Engineer: The target is a bacterial uracil-DNA glycosylase: MSLSCLAPTLNLVHPDWQPHLSTALLAHLDHRLSARLESGETVYPPNPDILRALYDTGPADVKVVILGQDPYHGAGEACGLAFAVRRGIRIPPSLRNIYRELEDSLDISLPAHGDLSAWSHQGVLLLNTVLTVAADQAASHRSLGWQTLTDQLVQAVSSAPGARVFLLWGKDAHAKRHLVDDRRHLVLCAPHPSPLSAWRGFLGCGHFRQANDWLAEQGRLPVNWALEE

The starting nanobody is: QVQLVESGGGLVQAGGSLRLSCAASGFTSSINMMAWFRRAPGKEREFVAAIIVSTGETFYTDSVKGRFTISRDHAKNTVSLQMNSLRPEDTAVYYCAAAPYRTRYLRDADYWGQGTRVTVSA

Modelled complex:
């Protein structure tokens, strides 16, 4: 199959995701995304990064799922991992509040960069529910069909062998709770880390410690939430 | 190469205490977690306690909670296990282990010491 936009990123996806990636749905998304690009839209993240969250581990090796909404819409910000930015990019407000919660709850210091690749390598799935966005237009690709695909990916993780943690922050993520077998997995809900909502219970939620306690109880290696400079 | 050397084992009466140490050499920044496991005679090796090197978070198996404390000494690159209120069922060879980021399960740690014997007499 020739997919003009999605082939580069699909070639990098961990092979264990392949049974969960519908050919018809990918063709639909590629067609709609191609039309946006041909109309002159600047789209983030760059095409090779769209499925970046799926590169490092397969569904069975995911320990923690963190759902984001859509990619950052500013130039150079979106990197394909929810909440993350590449080194050299200013840490966005929501990620700053995530760092504040980590620093307060684990008594650690986080670096001055927003590169979360070390979490992804350990089995933290940093998945936006919508995987593309037009430059400077938040939520502009919400209706392209991404949520059908990403719902299937969340279901694949929930159905894979083993127990894991789902961190659901904000109303949009809470609505995805029904996709998760909460008899087997730990589901933790809090307000979104955005400055508009973090004060309502994201700050002080303790999710990172609770996730690690759960993983240890299940015999899984806990996540090292610290990041190197 | 990472090398782990345990010390501090011995014979102790029930109710007593011992402190085990694990000296680590050849460490790189890639080591995520250090842990203690034990193997009682005729049994499989079981998890005892772990510490995440960079954050200091600690984890314990239920049978040792409140009695055993894992800690690290940053300056000496050692991990210790303080074992209090020892019971005869704590009798085992105790192994130090270390795991990098890519390790998925505690029991599958990449690096192991040779072990130090702890015997708890009634």
């Amino acid at each position: 199959m020739s997919l003009s936009c999605l082939a580069p990123t699909l070639n990098l996806v961990h092979p264990d995701w392949q049974p969960h990636l519908s050919t018809a749905l990918l063709a639909h998304l590629d067609h709609r995304l191609s039309a946006r690009l041909e109309s002159g839209e600047t789209v983030y993240p760059p095409n090779p990064d769209i499925l970046r969250a799926l590169y490092d581990t397969g569904p069975a090796d995911v320990k923690v799922v963190i759902l984001g909404q859509d990619p950052y819409h500013g130039a150079g910000e979106a990197c394909g991992l929810a909440f993350a930015v590449r080194r050299g990019i200013r840490i966005p407000p929501s990620l700053r509040n995530i760092y504040r919660e980590l620093e307060d709850s684990l008594d650690i210091s986080l670096p001055a960069h927003g590169d979360l690749s070390a979490w992804s390598h350990q089995g933290v799935l940093l998945l936006n529910t919508v995987l593309t966005v037009a430059a400077d237009q938040a939520a502009s690709h919400r209706s392209l069909g991404w949520q059908t695909l990403t719902d299937q990916l969340v279901q694949a993780v929930s159905s894979a062998p083993g127990a894991r943690v789902f961190l659901l922050w904000g109303k949009d993520a809470h609505a995805k709770r029904h996709l998760v077998d909460d008899r087997r997995h730990l589901v933790l809900c809090a307000p979104h880390p955005s400055p508009l909502s973090a004060w309502r219970g994201f700050l002080g939620c303790g999710h990172f410690r609770q996730a690690n306690d759960w993983l240890a109880e299940q015999g899984r290696l806990p996540v090292n939430w610290a990041l190197e400079e | 190469q990472v090398q782990l050397v345990e010390s501090g084992g011995g014979l102790v009466q029930a109710g007593g205490s011992l402190r085990l140490s694990c000296a680590a050499s050849g460490f790189t920044s890639s080591i995520n977690m250090m842990a203690w496991f034990r193997r009682a005679p005729g049994k499989e090796r079981e998890f005892v306690a772990a510490i995440i090197v960079s954050t200091g978070e600690t984890f314990y198996t239920d049978s040792v909670k409140g009695r055993f404390t894992i800690s690290r000494d940053h300056a000496k690159n050692t991990v210790s296990l303080q074992m209090n209120s020892l019971r005869p069922e704590d009798t085992a060879v105790y192994y130090c282990a270390a795991a990098p980021y890519r390790t998925r399960y505690l029991r599958d740690a990449d690096y192991w010491g040779q072990g130090t014997r702890v015997t708890v007499s009634a």

Analyst: All structures and binding outcomes here are predictions from modelled interfaces, not measurements.

Engineer: The binder's Asn32 hydrogen-bonds to target Asn224, and its Phe59 rests against target Asn212, Ala216 and Pro222. With tyrosine in place of Asn32 and leucine in place of Phe59, would binding strengthen?

Analyst: No, it is predicted to weaken greatly. No reliable pose emerges, so neither mutation can be singled out.

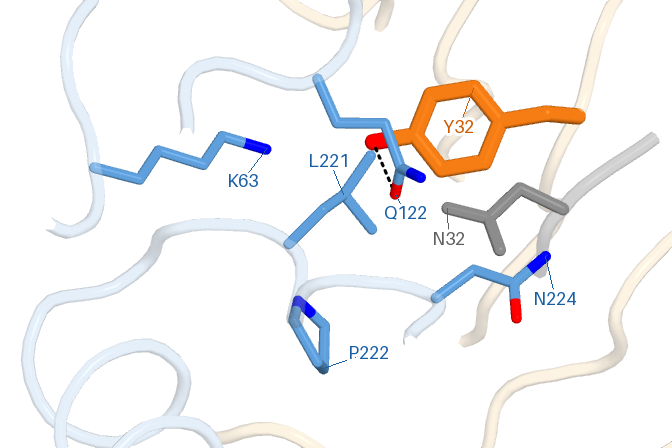
Tyrosine (orange) in place of binder Asn32 (gray), with target Gln122, Pro222 and Asn224 (blue). In every panel, a dashed line is a polar contact in that particular model; the text counts only contacts that most of the models share.

Engineer: Which way does affinity shift with leucine in place of Phe59 and asparagine in place of Tyr101, a CDR3 residue touching target Gln122 and Asn224?

Analyst: Downward, by prediction, so the start remains the working design. The pose is uncertain, though removing two aromatic rings may cost packing.

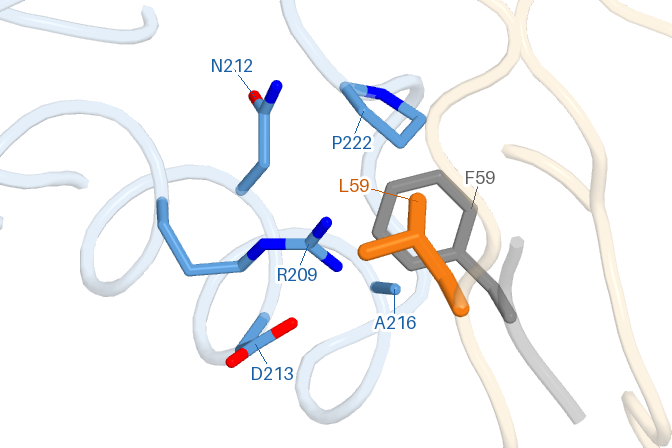
Leucine in place of binder Phe59, with target Asn212, Ala216 and Pro222.

Engineer: In CDR1, Met33 lies against target Leu221 and Pro222. Is leucine in place of Met33 enhancing, neutral or detrimental?

Analyst: Strongly enhancing for predicted affinity, and this becomes the working design. Leucine touches the same residues, so contacts alone don't explain the gain. Being less flexible, it may settle onto this nonpolar patch at less cost.

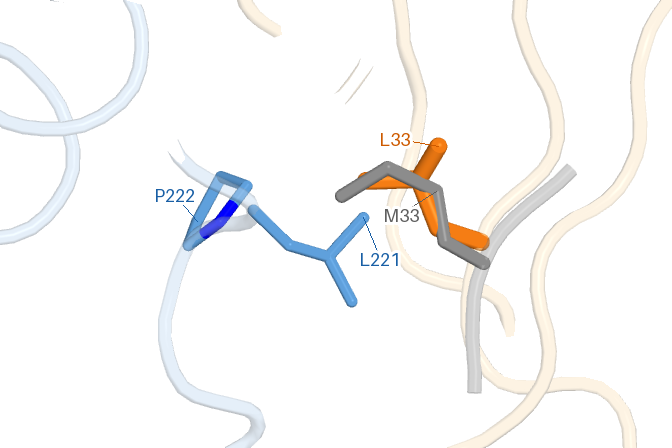
Leucine in place of binder Met33, with target Leu221 and Pro222.

Engineer: Next comes isoleucine in place of Leu33, on that patch, with alanine in place of Thr103, which grazes target Lys63 and Leu221. Is binding up, down or flat?

Analyst: Predicted binding is sharply down. Both positions keep their neighbours, but binder Leu106 loses its packing against target Gly219. Isoleucine's branching near the backbone may fit poorly, although alanine could contribute.

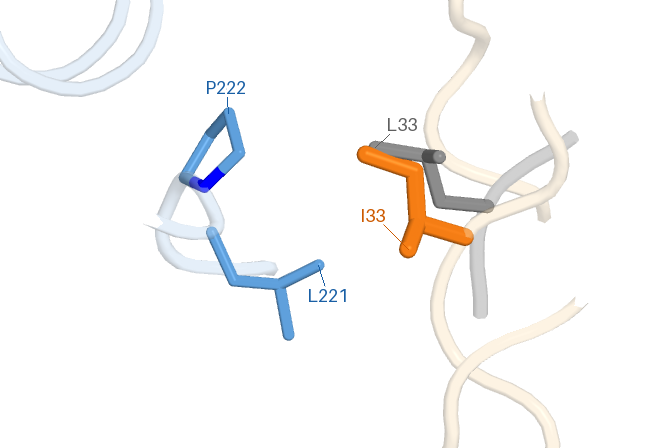
Isoleucine in place of binder Leu33, with target Leu221 and Pro222.

Engineer: Binder Phe59 now touches target Asp213 too. Binder Leu106 contacts target Gly219 and Leu221, with a backbone hydrogen bond to the glycine. Would tyrosine in place of Phe59 and glutamate in place of Leu106 strengthen binding?

Analyst: No, it is expected to weaken greatly, and the candidate has no dependable pose. Burying either a hydroxyl or a charge could be costly.

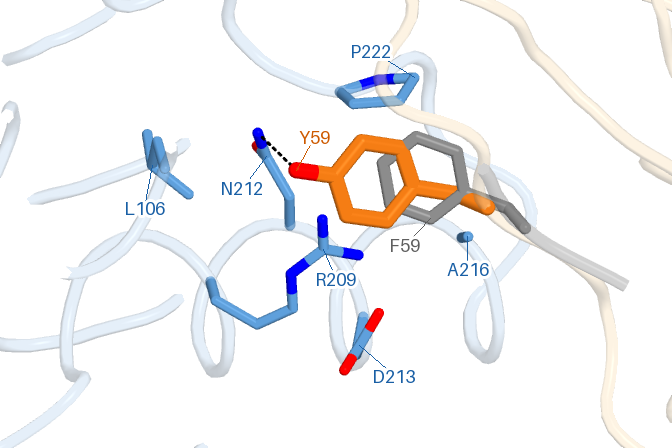
Tyrosine in place of binder Phe59, with target Asn212, Asp213, Ala216 and Pro222.

Engineer: In CDR3, Arg102 brushes target His121 and Tyr105 leans on target Arg220. Where does affinity go with phenylalanine in place of Arg102 and glutamine in place of Tyr105?

Analyst: Steeply downward, as computed. The new contacts are unclear, but losing the ring against the target arginine is one possible cause.

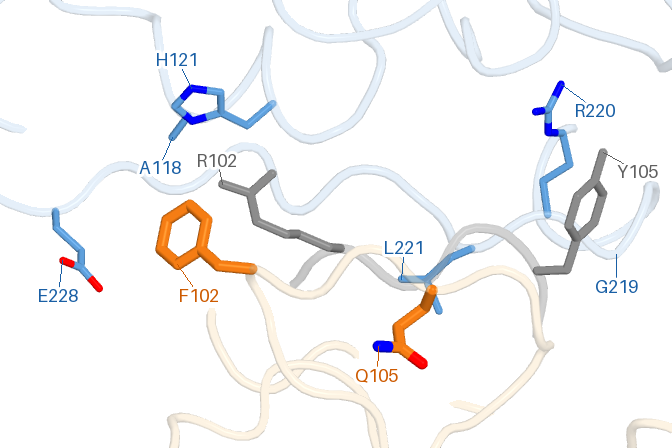
Phenylalanine and glutamine in place of binder Arg102 and Tyr105, overlaid on the working design's pose, with target His121 and Arg220.

Engineer: How would you classify glycine in place of Pro100, which skims target Leu221, plus isoleucine in place of binder Leu106, beside target Gly219 and Leu221?

Analyst: Enhancing, in the predictions, and both mutations carry forward. Gly100 remains peripheral. Ile106 keeps the backbone bond and meets target Ala216, Arg220, Leu221 and Pro222, while binder Tyr101 leaves target Gln122. Broader packing or a freer loop might explain the gain.

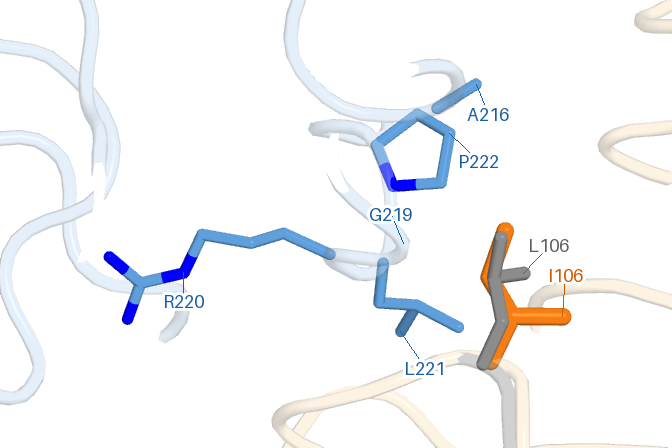
Isoleucine in place of binder Leu106, with target Ala216, Gly219, Leu221 and Pro222.

Engineer: Binder Tyr101 still touches target Asn224, and binder Tyr105 target Arg220. Up, down or flat with arginine in place of each?

Analyst: Modelled binding is far down. Arg101 contacts target Gln122 instead, and Arg105 only grazes target Gly219, Arg220 and Leu221. Trading a ring for a positive charge beside an arginine plausibly hurts, though that mutation isn't isolated.

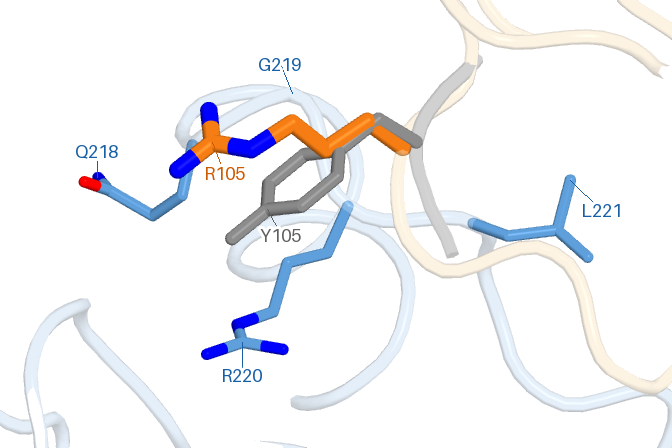
Arginine in place of binder Tyr105, with target Gly219, Arg220 and Leu221.

Engineer: Binder Arg104 forms a salt bridge with target Asp61 and a backbone bond with target Leu221. Would binding strengthen with aspartate in place of Arg104, plus phenylalanine in place of Leu33 on the nonpolar patch?

Analyst: No, predicted binding stays about the same, and the working design stands. Phe33 covers the same patch. Asp104 keeps the backbone bond and pairs with target Arg220, perhaps offsetting repulsion from Asp61. Binder Thr103 gains a backbone hydrogen bond to target Lys63, while binder Ile106 loses target Pro222.

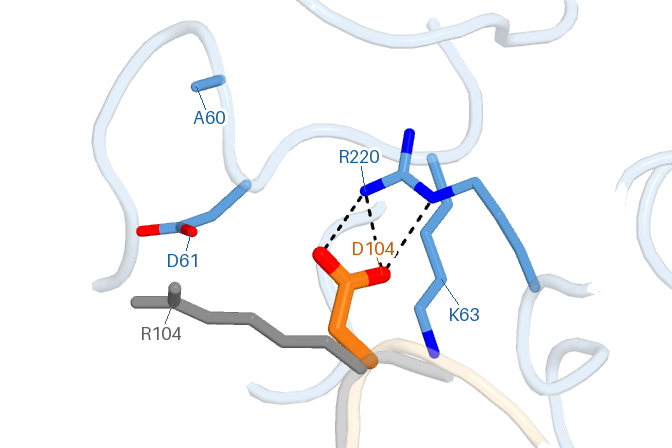
Aspartate in place of binder Arg104, with target Asp61, Lys63 and Arg220.

Engineer: In CDR2, Ile52 sits against target Asn224. Which way does tyrosine in place of Ile52 move affinity?

Analyst: Far downward, by prediction. The binder can't be placed with confidence; the larger ring may simply lack room.

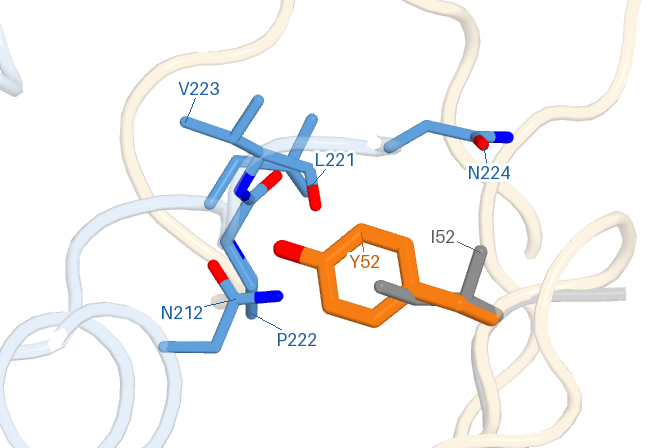
Tyrosine in place of binder Ile52, overlaid on the working design's pose, with target Pro222 and Asn224.

Engineer: Is tyrosine in place of binder Ile106, nestled among target Ala216, Arg220, Leu221 and Pro222, enhancing, neutral or detrimental?

Analyst: Severely detrimental to computed affinity, with no trustworthy pose. A bulky ring might pry apart the backbone bond to target Gly219.

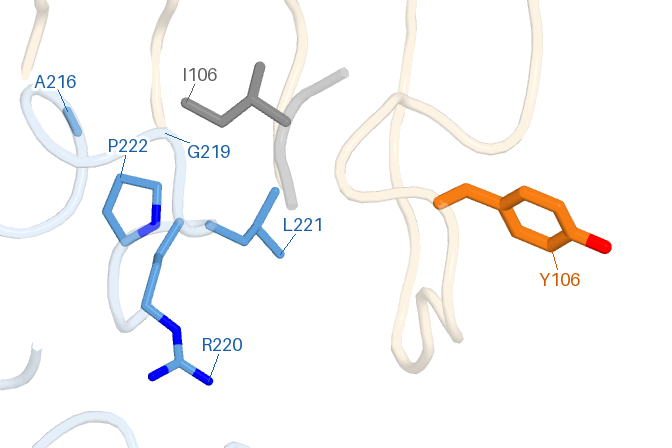
Tyrosine in place of binder Ile106, overlaid on the working design's pose, with target Ala216, Gly219 and Leu221.

Engineer: Take threonine in place of Ile52, beside target Asn224, and asparagine in place of Arg104, the partner of target Asp61. Up, down or flat?

Analyst: Expected binding is heavily down. Thr52 touches target Pro222 instead, and Asn104 replaces the salt bridge with a hydrogen bond. Binder Asn32 loses its bond to target Asn224, and binder Ile106 loses target Ala216 and Pro222, suggesting widespread loosening.

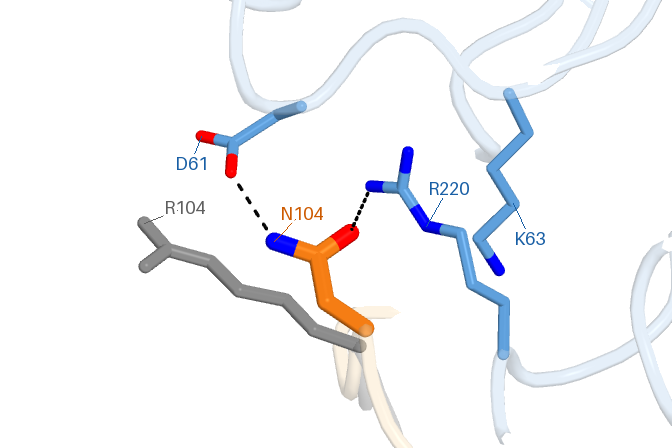
Asparagine in place of binder Arg104, with target Asp61, Lys63 and Arg220.

Engineer: Binder Glu57 touches the target's own Leu106 and hydrogen-bonds to its Asn212. Would binding strengthen with leucine in place of Glu57 and phenylalanine in place of binder Ile106, on the loop around target Leu221?

Analyst: No, it is predicted to weaken greatly. The pose is unresolved, but a lost hydrogen bond or aromatic crowding could be responsible.

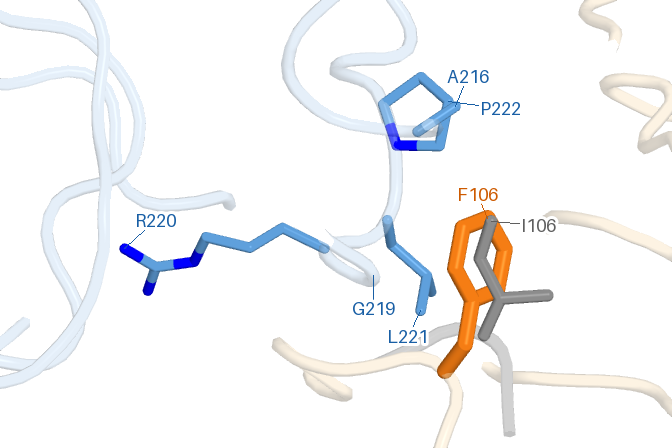
Phenylalanine in place of binder Ile106, with target Ala216, Leu221 and Pro222.

Engineer: Which direction does affinity take with lysine in place of Tyr101, against target Asn224, and leucine back in place of Ile106 on that same target loop?

Analyst: Upward, as modelled, making this the working design. Lys101 reaches target Gln122 and Asn224. Binder Leu106 keeps the backbone bond and contacts target Ala216, Gly219, Arg220 and Leu221. Elsewhere, binder Ile52 gains target Pro222, and binder Glu57 trades target Leu106 for a salt bridge with target Arg209. The benefit may come from this overall resettling.

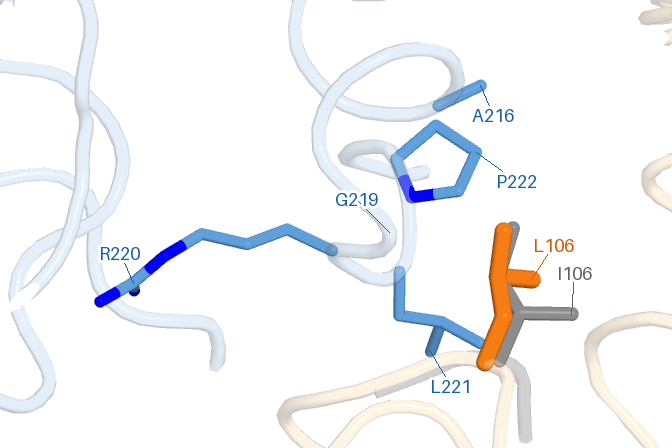
Leucine in place of binder Ile106, with target Ala216, Gly219, Arg220 and Leu221.

Engineer: How would you classify arginine in place of Phe59, whose ring lies on target Asn212, Asp213, Ala216 and Pro222?

Analyst: Highly detrimental to predicted binding, leaving no credible pose. Despite the nearby aspartate, this site seems to prefer a nonpolar ring.

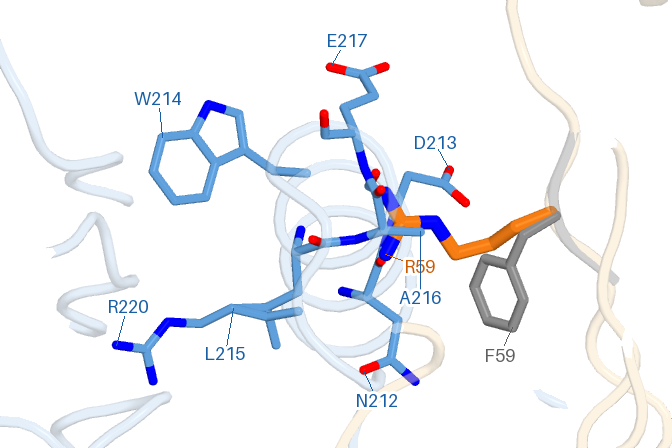
Arginine in place of binder Phe59, overlaid on the working design's pose, with target Asn212, Asp213 and Ala216.

Engineer: Which candidate ranks highest overall?

Analyst: The one carrying Leu33, Gly100 and Lys101, predicted to bind far better than the start: QVQLVESGGGLVQAGGSLRLSCAASGFTSSINLMAWFRRAPGKEREFVAAIIVSTGETFYTDSVKGRFTISRDHAKNTVSLQMNSLRPEDTAVYYCAAAGKRTRYLRDADYWGQGTRVTVSA

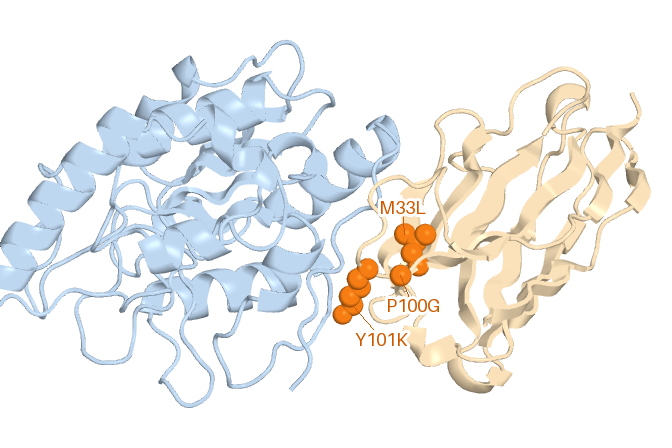
The final complex, with the target pale blue, the binder pale orange and side chains differing from the start as orange spheres.

Engineer: What does this target want from a binder?

Analyst: The predictions favor closely fitted nonpolar packing around target Ala216, Leu221 and Pro222. On the binder, that means leucine at 33, the only isolated gain, phenylalanine at 59, isoleucine at 52, and leucine or isoleucine at 106.

Around that core, they favor backbone bonds from binder 104 and 106 to target Leu221 and Gly219, hydrogen bonds from binder Asn32 and Ser54 to target Asn224, binder Glu57 beside target Arg209, and binder Tyr105 against target Arg220. Gly100 and Lys101 have support only from paired mutations.

They disfavor tyrosine at binder 52 or 106 and arginine at 59. Less certainly, they argue against isoleucine at 33, glutamate or phenylalanine at 106, and replacing Tyr105.